Researcher: The target is a DUF35 domain-containing protein from Thermodesulfobacteriota, possibly just one domain of it. Its site spans several strands and nearby loops, mixing aromatic and aliphatic side chains with polar groups.

The target sequence is: MDDVTTRPVAEGIFEPGSAPRLLGGYCRHCTRKYFPEPIVCPDCLSAVEKVLLSAEGSIYSYTVVRIKPPFGLPQPYGVAYVDLADENLRVIGLLDPAQVDRYAVGAGVKLSVGPLGHNRDGEPCLRYFFTITAQGGYREKG

The starting minibinder, 66 residues long, is: GPSLFEIARDLLRSFGIDPDAVSEDFLRALIEFLERYSNATVFRFFAAFFGGSDEMERAFLARNNQ

Computed backbone of the complex, before any changes:
């Protein structure tokens, strides 16, 4: 099985490849970006434009989930809100499960896309997750 | 209907996240997300990286779209 046939767990969320990017929306009237891409601007209802978002960011807040997850996700795993670099935009995502001992508020991260868990039909699928590239200064208990 | 606070906590429980184990900042960020998107959109987004089913979505919406 190769990566060309592995489907994303959801359409319209990320652009895969060697330099993956999240897909967001930009409202010209509000001068704001949103993720995921909305059908219309949530604040003013104007049309939005599809935009590629920064692949880098920093962990704003995270938690470690230690109970058994559905759909073959690893145990334990991290969930974080990440402030994307230069976007003024905070997004939620999984943290790289291989790095659970490195999770920290303020850690620098980069977007990764790869096989992780299963979809609802039990098939392997692609998910996005954030990989720590620079150690942060604060770890939360929890 | 339930408050955004209650909806956020129910969403976390649906995906196996103890809502009492997340920080105040984490929960506040989730509430802000729910302010901008419908319950269905937010659920489908969580499903995109946690893995969710149509049955889970129907149950979540039934509890929170009243």
């Amino acid at each position: 099985m190769d990566d060309v046939t592995t489907r994303p767990v959801a359409e319209g969320i990320f652009e895969p490849g060697s330099a993956p990017r999240l897909l967001g929306g930009y409202c010209r009237h509000c001068t704001r970006k949103y993720f995921p891409e909305p059908i219309v601007c949530p604040d003013c209802l104007s049309a939005v434009e599809k935009v590629l978002l920064s692949a880098e960011g920093s962990i704003y807040s995270y938690t470690v989930v230690r109970i058994k997850p559905p759909f073959g996700l690893p145990q334990p795993y991290g969930v974080a809100y990440v402030d994307l670099a230069d976007e003024n935009l905070r997004v939620i995502g999984l943290l790289d499960p291989a790095q659970v001992d490195r999770y920290a508020v303020g850690a620098g991260v980069k977007l990764s896309v790869g096989p992780l868990g299963h979809n609802r039909d039990g098939e392997p699928c692609l998910r996005y997750f954030f990989t720590i590239t620079a150690q942060g200064g604060y770890r939360e208990k929890g | 209907g339930p408050s955004l606070f209650e909806i956020a906590r129910d969403l976390l429980r649906s995906f196996g996240i103890d809502p009492d184990a997340v920080s105040e900042d984490f929960l506040r960020a989730l509430i802000e997300f729910l302010e901008r998107y419908s319950n269905a959109t937010v659920f489908r987004f969580f499903a995109a990286f946690f893995g969710g089913s149509d049955e889970m979505e129907r149950a979540f919406l039934a509890r929170n779209n009243q």

Modeller: All the structures here are computed, and the effects on binding are predictions drawn from those modelled interfaces, not measurements. Each variant is compared with the working design, the best one so far.

Researcher: What happens with the binder's aspartate 25 to tryptophan, in helix 2, together with glycine 52 to leucine, in a loop?

Modeller: The pair is strongly disfavored by the calculation. Asp25 rests against target Tyr60, and Gly52 grazes target Phe71 and Arg120, but the variant cannot be placed reliably. Added bulk or lost loop flexibility could be responsible; the two substitutions cannot be separated.

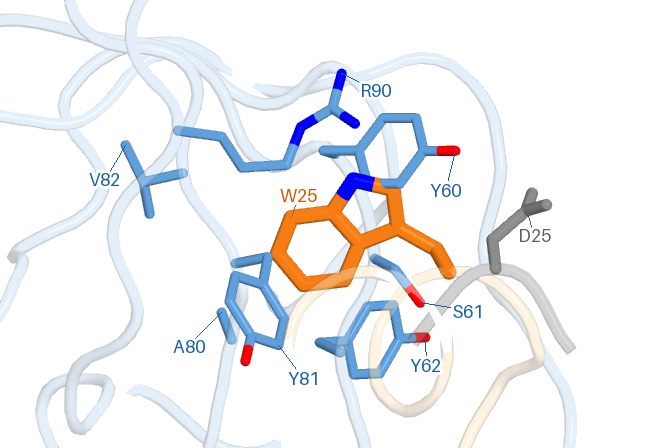
Aspartate 25 to tryptophan, overlaid on the earlier pose, with the old side chain gray, the new one orange, and target residues including Tyr60 and Tyr81 blue. In every panel, a dashed line is a polar contact in that particular model; the text follows the consensus of the predictions, so the two can differ.

Researcher: And glycine 16 to isoleucine, in a loop, with arginine 36 to valine, in helix 2?

Modeller: The calculation has no real preference, so the starting design stays. Ile16 skims the target, much as glycine does. Val36 gives up contact with target Pro42 but also removes a positive charge near target Arg32, effects that may offset each other.

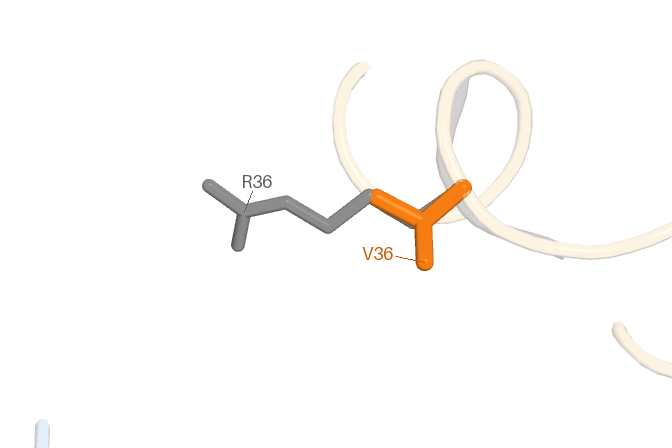
Arginine 36 to valine, with the old binder overlaid on the new pose and no target residue near enough to draw.

Researcher: What about phenylalanine 26 to valine, in helix 2?

Modeller: That is heavily disfavored. The Phe26 ring lies across target Ser61, Val79, Ala80 and Tyr81, and with valine no dependable pose emerges. A short, branched side chain probably cannot span that strand surface, and it offers no polar interactions in exchange.

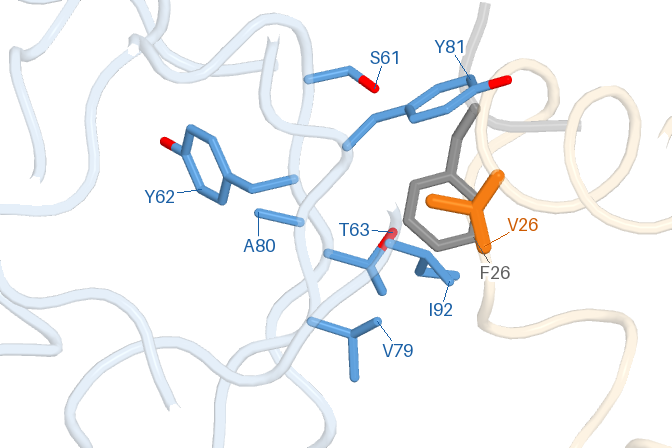
Phenylalanine 26 to valine, beside target Ser61, Val79, Ala80 and Tyr81.

Researcher: How does phenylalanine 45 to glutamate, in helix 3, fare?

Modeller: It is strongly favored by the calculation and becomes the working design. Phe45 presses against target Phe35, Pro36 and Ile92, which glutamate only brushes. Elsewhere, binder Ser23 gains a hydrogen bond to the backbone of target Tyr62 and binder Ala29 meets target Tyr60, though binder Leu30 loses its backbone hydrogen bond to target Tyr81. Removing the ring may let the binder settle better along the strands.

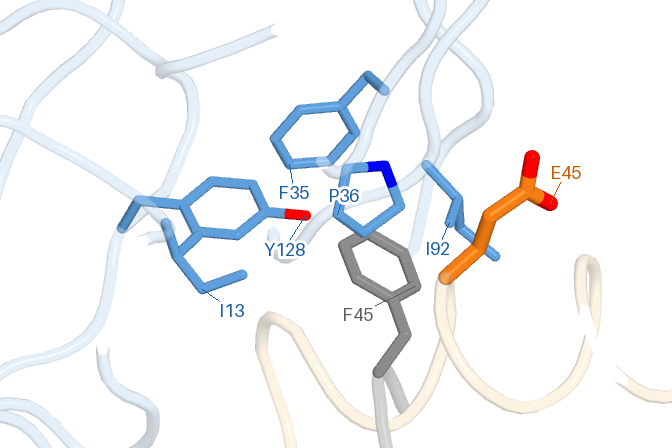
Phenylalanine 45 to glutamate, near target Phe35, Pro36 and Ile92.

Researcher: From there, what of phenylalanine 33 to glutamate, in helix 2, plus glutamate 45 to glutamine?

Modeller: The calculation favors this variant, and both substitutions carry forward. Phe33 leans on target Tyr81 and Arg90, while Glu33 keeps the tyrosine contact. Gln45 sits as lightly as glutamate. Binder Ala21 now meets target Ile67, and the backbone of binder Phe26 hydrogen-bonds to target Ser61. An acid may suit the surroundings of Arg90, but neither substitution can take the credit alone.

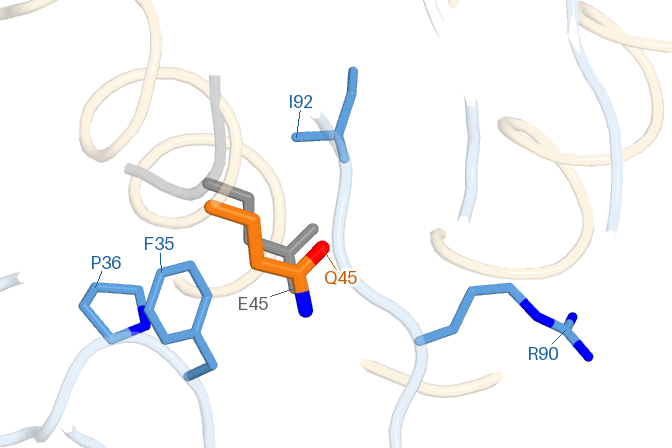
Glutamate 45 to glutamine, with target Phe35, Pro36, Arg90 and Ile92.

Researcher: Suppose helix 3 takes phenylalanine 46 to leucine and phenylalanine 49 to lysine.

Modeller: That combination is disfavored by a wide margin. Leu46 loses the contact with target Ile92. Phe49 lies against target Gly93, Leu94, Arg127 and Tyr128, whereas Lys49, in a shifted pose, forms a salt bridge with target Asp43 and approaches the like-charged Arg32. The original, largely nonpolar patch plausibly resists a charge, although Leu46 may contribute.

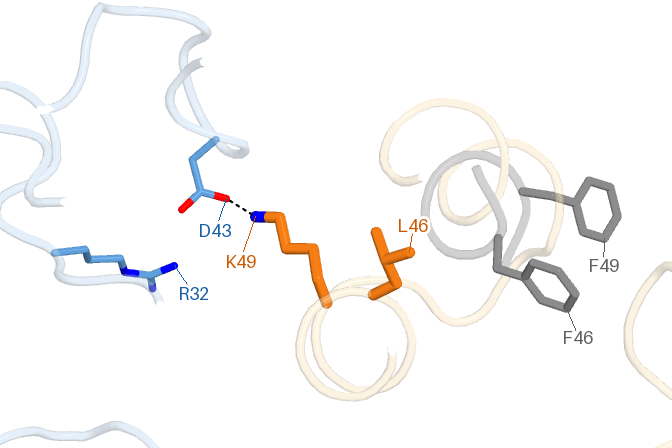
Phenylalanine 46 to leucine and phenylalanine 49 to lysine near target Arg32 and Asp43, with the old binder overlaid on the new pose.

Researcher: What does alanine 48 to leucine do, in the same helix?

Modeller: It is neither favored nor disfavored, so alanine stays. Both side chains contact target Ile13, Phe35 and Pro36, while packing elsewhere shows gains and losses. There seems to be room for leucine without any reward for it.

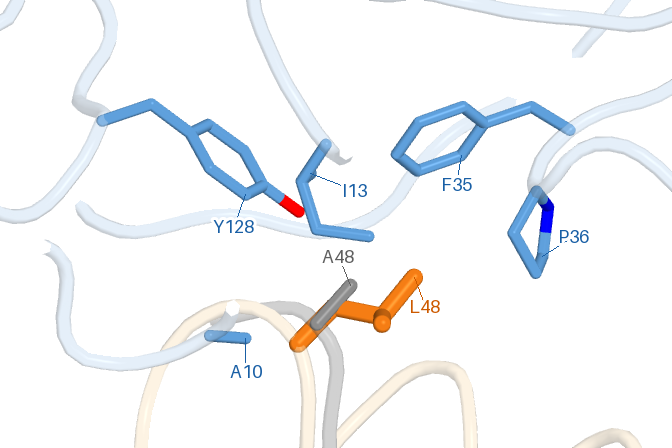
Alanine 48 to leucine, beside target Ile13, Phe35 and Pro36.

Researcher: And aspartate 25 to asparagine, back in helix 2?

Modeller: The calculation rates it level with the working design. Asp25 hydrogen-bonds to target Ser61 through both backbone and side chain. Asn25 keeps only the backbone bond, suggesting that the charge and side-chain bond are dispensable.

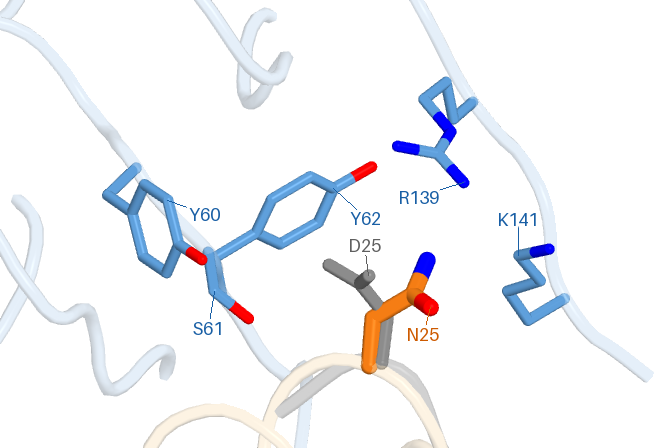
Aspartate 25 to asparagine, near target Tyr60, Ser61 and Tyr62.

Researcher: Further along that helix, what about glutamate 32 to isoleucine?

Modeller: The outcome is essentially unchanged. Glu32 rests on and hydrogen-bonds to target Tyr60 and forms a salt bridge with target Arg90, while isoleucine hardly reaches either. The contacts do not explain why that loss costs so little.

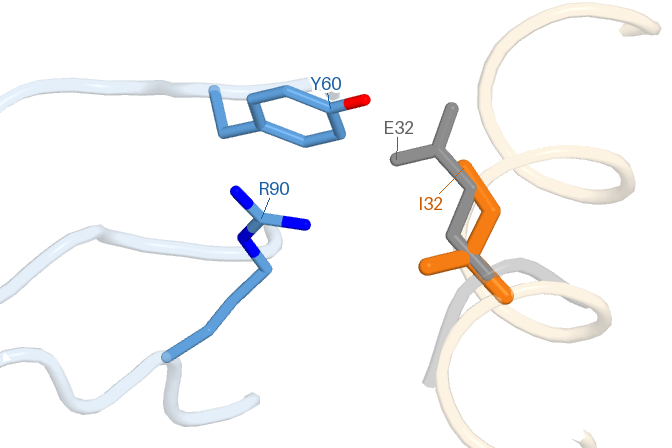
Glutamate 32 to isoleucine, with target Tyr60 and Arg90.

Researcher: What if leucine 30 to phenylalanine, in helix 2, accompanies alanine 48 to leucine?

Modeller: The calculation is indifferent, and neither is kept. Despite its size, Phe30 makes less contact with target Tyr81 than leucine does. Leu48 again meets the same target residues as alanine, so the added hydrophobic bulk brings no evident benefit.

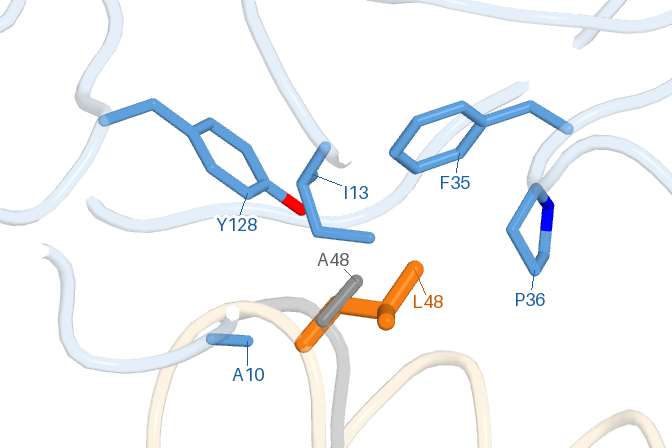
Alanine 48 to leucine in the paired variant, near target Ile13, Phe35 and Pro36.

Researcher: How about arginine 36 to lysine, with tyrosine 37 to phenylalanine in the following loop?

Modeller: They come out about even with the working design. Lys36 loses arginine's hydrogen bond to the backbone of target Asn88 and sits near the positive Arg90. Phe37 drops faint contacts with target Tyr34 and Leu89. A new salt bridge between binder Glu33 and target Arg90 may compensate.

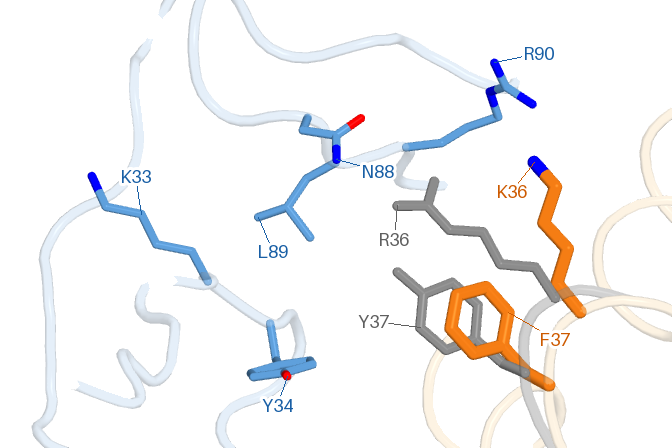
Arginine 36 to lysine and tyrosine 37 to phenylalanine, near target Tyr34, Asn88, Leu89 and Arg90.

Researcher: And aspartate 18 to methionine, in a loop, with phenylalanine 49 to tyrosine?

Modeller: No preference emerges from the calculation. Asp18 skims target Ile67, whereas Met18 lies against target Lys68. Tyr49 preserves the ring's packing and adds a hydrogen bond to the backbone of target Tyr128. That bond may only repay the cost of taking a hydroxyl out of water.

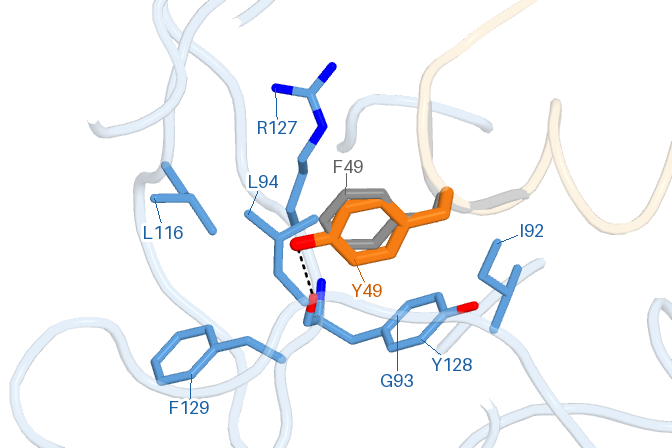
Phenylalanine 49 to tyrosine, among target Gly93, Leu94, Arg127 and Tyr128.

Researcher: What comes of glutamate 33 to proline, plus arginine 44 to threonine in helix 3?

Modeller: This variant is neither favored nor disfavored. Pro33 still contacts target Tyr81, while Thr44 has less contact with target Pro36 than arginine does. Binder Arg36 gains a salt bridge with target Asp43, perhaps balancing hydrogen bonds lost at target Tyr60 and Ser61. Proline often strains a helix, but no net penalty appears here.

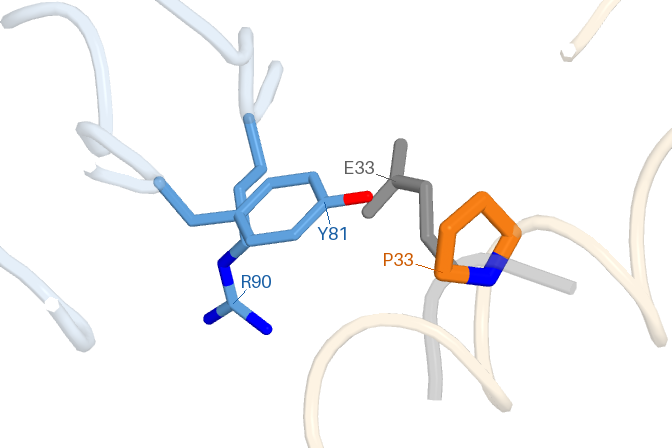
Glutamate 33 to proline, beside target Tyr81 and Arg90.

Researcher: And glutamate 33 to tryptophan?

Modeller: The calculation strongly disfavors it, so Glu33 remains. Tryptophan reaches beyond target Tyr81 to Arg90, Val91 and Ile92, yet binder Asp25 and Phe26 lose hydrogen bonds to target Ser61. The large ring may lever helix 2 out of position, which would fit the acceptance of the smaller glutamate and proline.

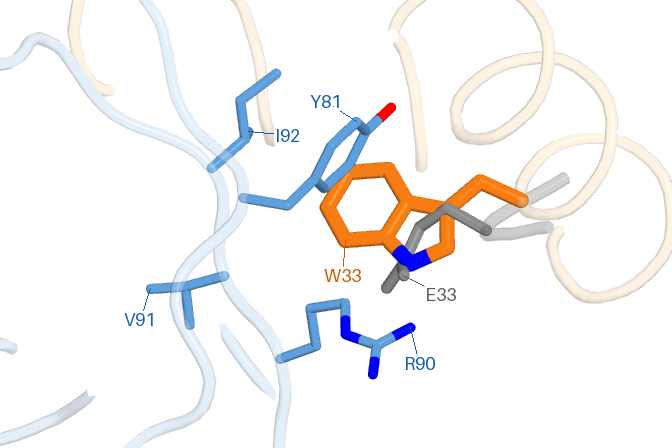
Glutamate 33 to tryptophan, with target Tyr81, Arg90, Val91 and Ile92.

Researcher: How does alanine 29 to arginine, also in helix 2, compare?

Modeller: It makes little difference to the calculation. Arginine retains alanine's contacts with target Tyr60 and Tyr81 and extends to Ser61. However, the backbones of binder Asp25 and Phe26 stop bonding to that serine, possibly cancelling any gain.

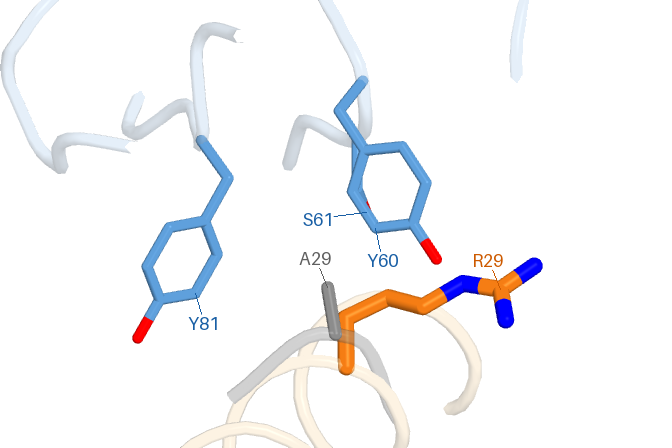
Alanine 29 to arginine, near target Tyr60, Ser61 and Tyr81.

Researcher: In helix 4, what about methionine 56 to alanine?

Modeller: The result is about the same, and methionine stays. Met56 lies along target Arg120, which alanine scarcely reaches, so that contact appears to contribute little to predicted binding.

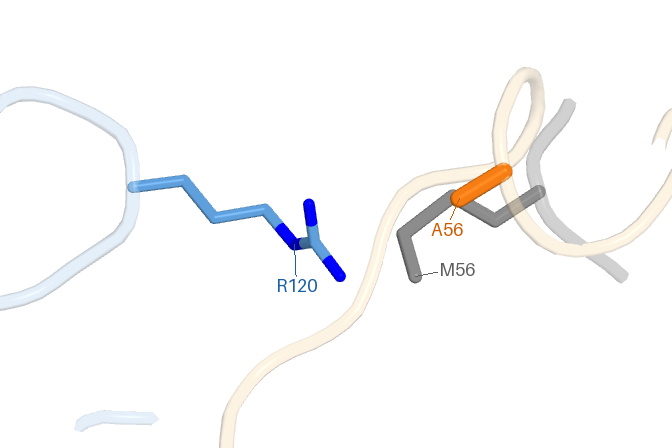
Methionine 56 to alanine, beside target Arg120.

Researcher: What happens with phenylalanine 26 to asparagine?

Modeller: The calculation treats the two as roughly equal, leaving Phe26 in place. Asparagine exchanges much of the ring's packing for hydrogen bonds to target Ser61 and Thr63 and to the backbones of target Tyr62 and Val79. Some neighboring contacts disappear, but the polar bonds apparently compensate. Valine's side chain cannot make them, although that variant belongs to an earlier working design.

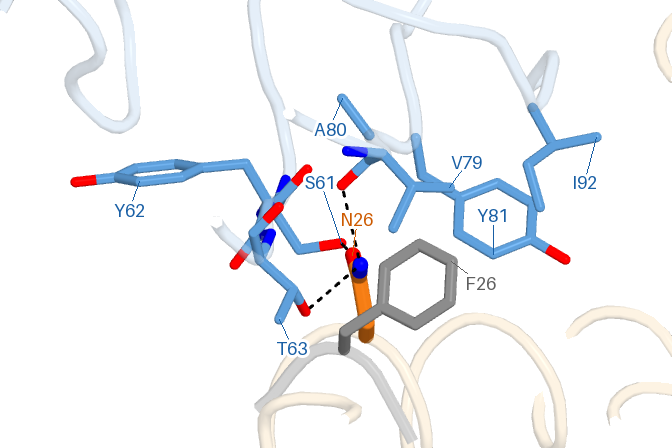
Phenylalanine 26 to asparagine, among target Ser61, Tyr62, Thr63 and Val79.

Researcher: And phenylalanine 49 to valine, in helix 3?

Modeller: Valine is favored by the calculation and enters the working design. It keeps contact with target Leu94 and Tyr128, and its backbone still hydrogen-bonds to target Arg127. It trades the ring's packing against target Gly93 and Arg127 for Ile92. A compact nonpolar group may fit this patch more comfortably than either aromatic ring, even though some packing elsewhere is lost.

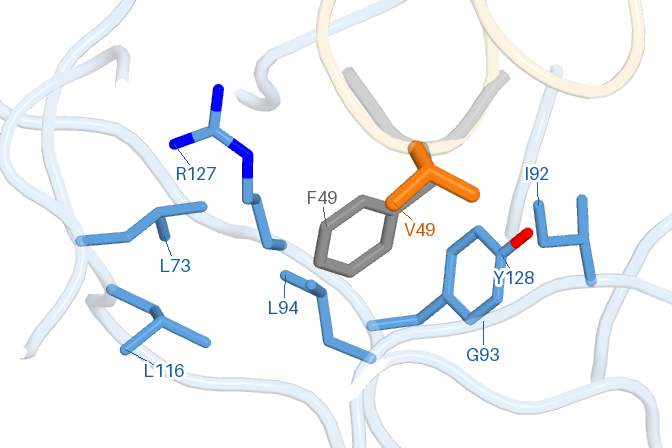
Phenylalanine 49 to valine, with target Ile92, Leu94, Arg127 and Tyr128.

Researcher: Which design ranks best overall?

Modeller: The one carrying phenylalanine 33 to glutamate, phenylalanine 45 to glutamine and phenylalanine 49 to valine. It is strongly favored over the start, and its interface is predicted with confidence.

Its sequence is: GPSLFEIARDLLRSFGIDPDAVSEDFLRALIEELERYSNATVFRQFAAVFGGSDEMERAFLARNNQ

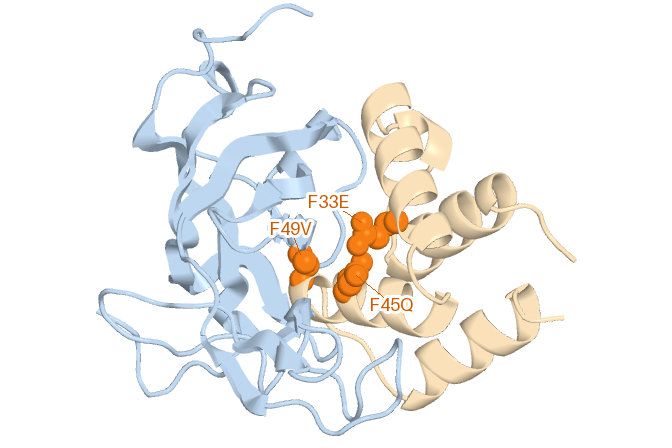
The whole final complex, with the target pale blue, the binder pale orange, and side chains that differ from the start as orange spheres.

Researcher: So what does this target want from a binder?

Modeller: The predictions favor an interface carried mainly by helices 2 and 3. Binder Ser23, Asp25 and Phe26 hydrogen-bond along the target strand from Ser61 to Thr63. Position 26 suits either a ring that covers the strands or an asparagine that bonds to them. Binder Ala29 and Glu33 meet target Tyr81 without needing more bulk.

In helix 3, they favor a lightly touching, polar glutamine or glutamate at position 45 and a compact, nonpolar valine at 49. Beside these, binder Phe46 contacts target Ile92, and binder Phe50 contacts target Phe71, Leu73 and Leu94, though no variant isolates either ring.

The predictions argue against valine at 26, tryptophan at 33 and phenylalanine at 45. They also disfavor the binder pairs Trp25 with Leu52 and Leu46 with Lys49. Overall, they favor side chains that fit the available space, and enlarging one to reach more of the target brings no predicted gain in these variants.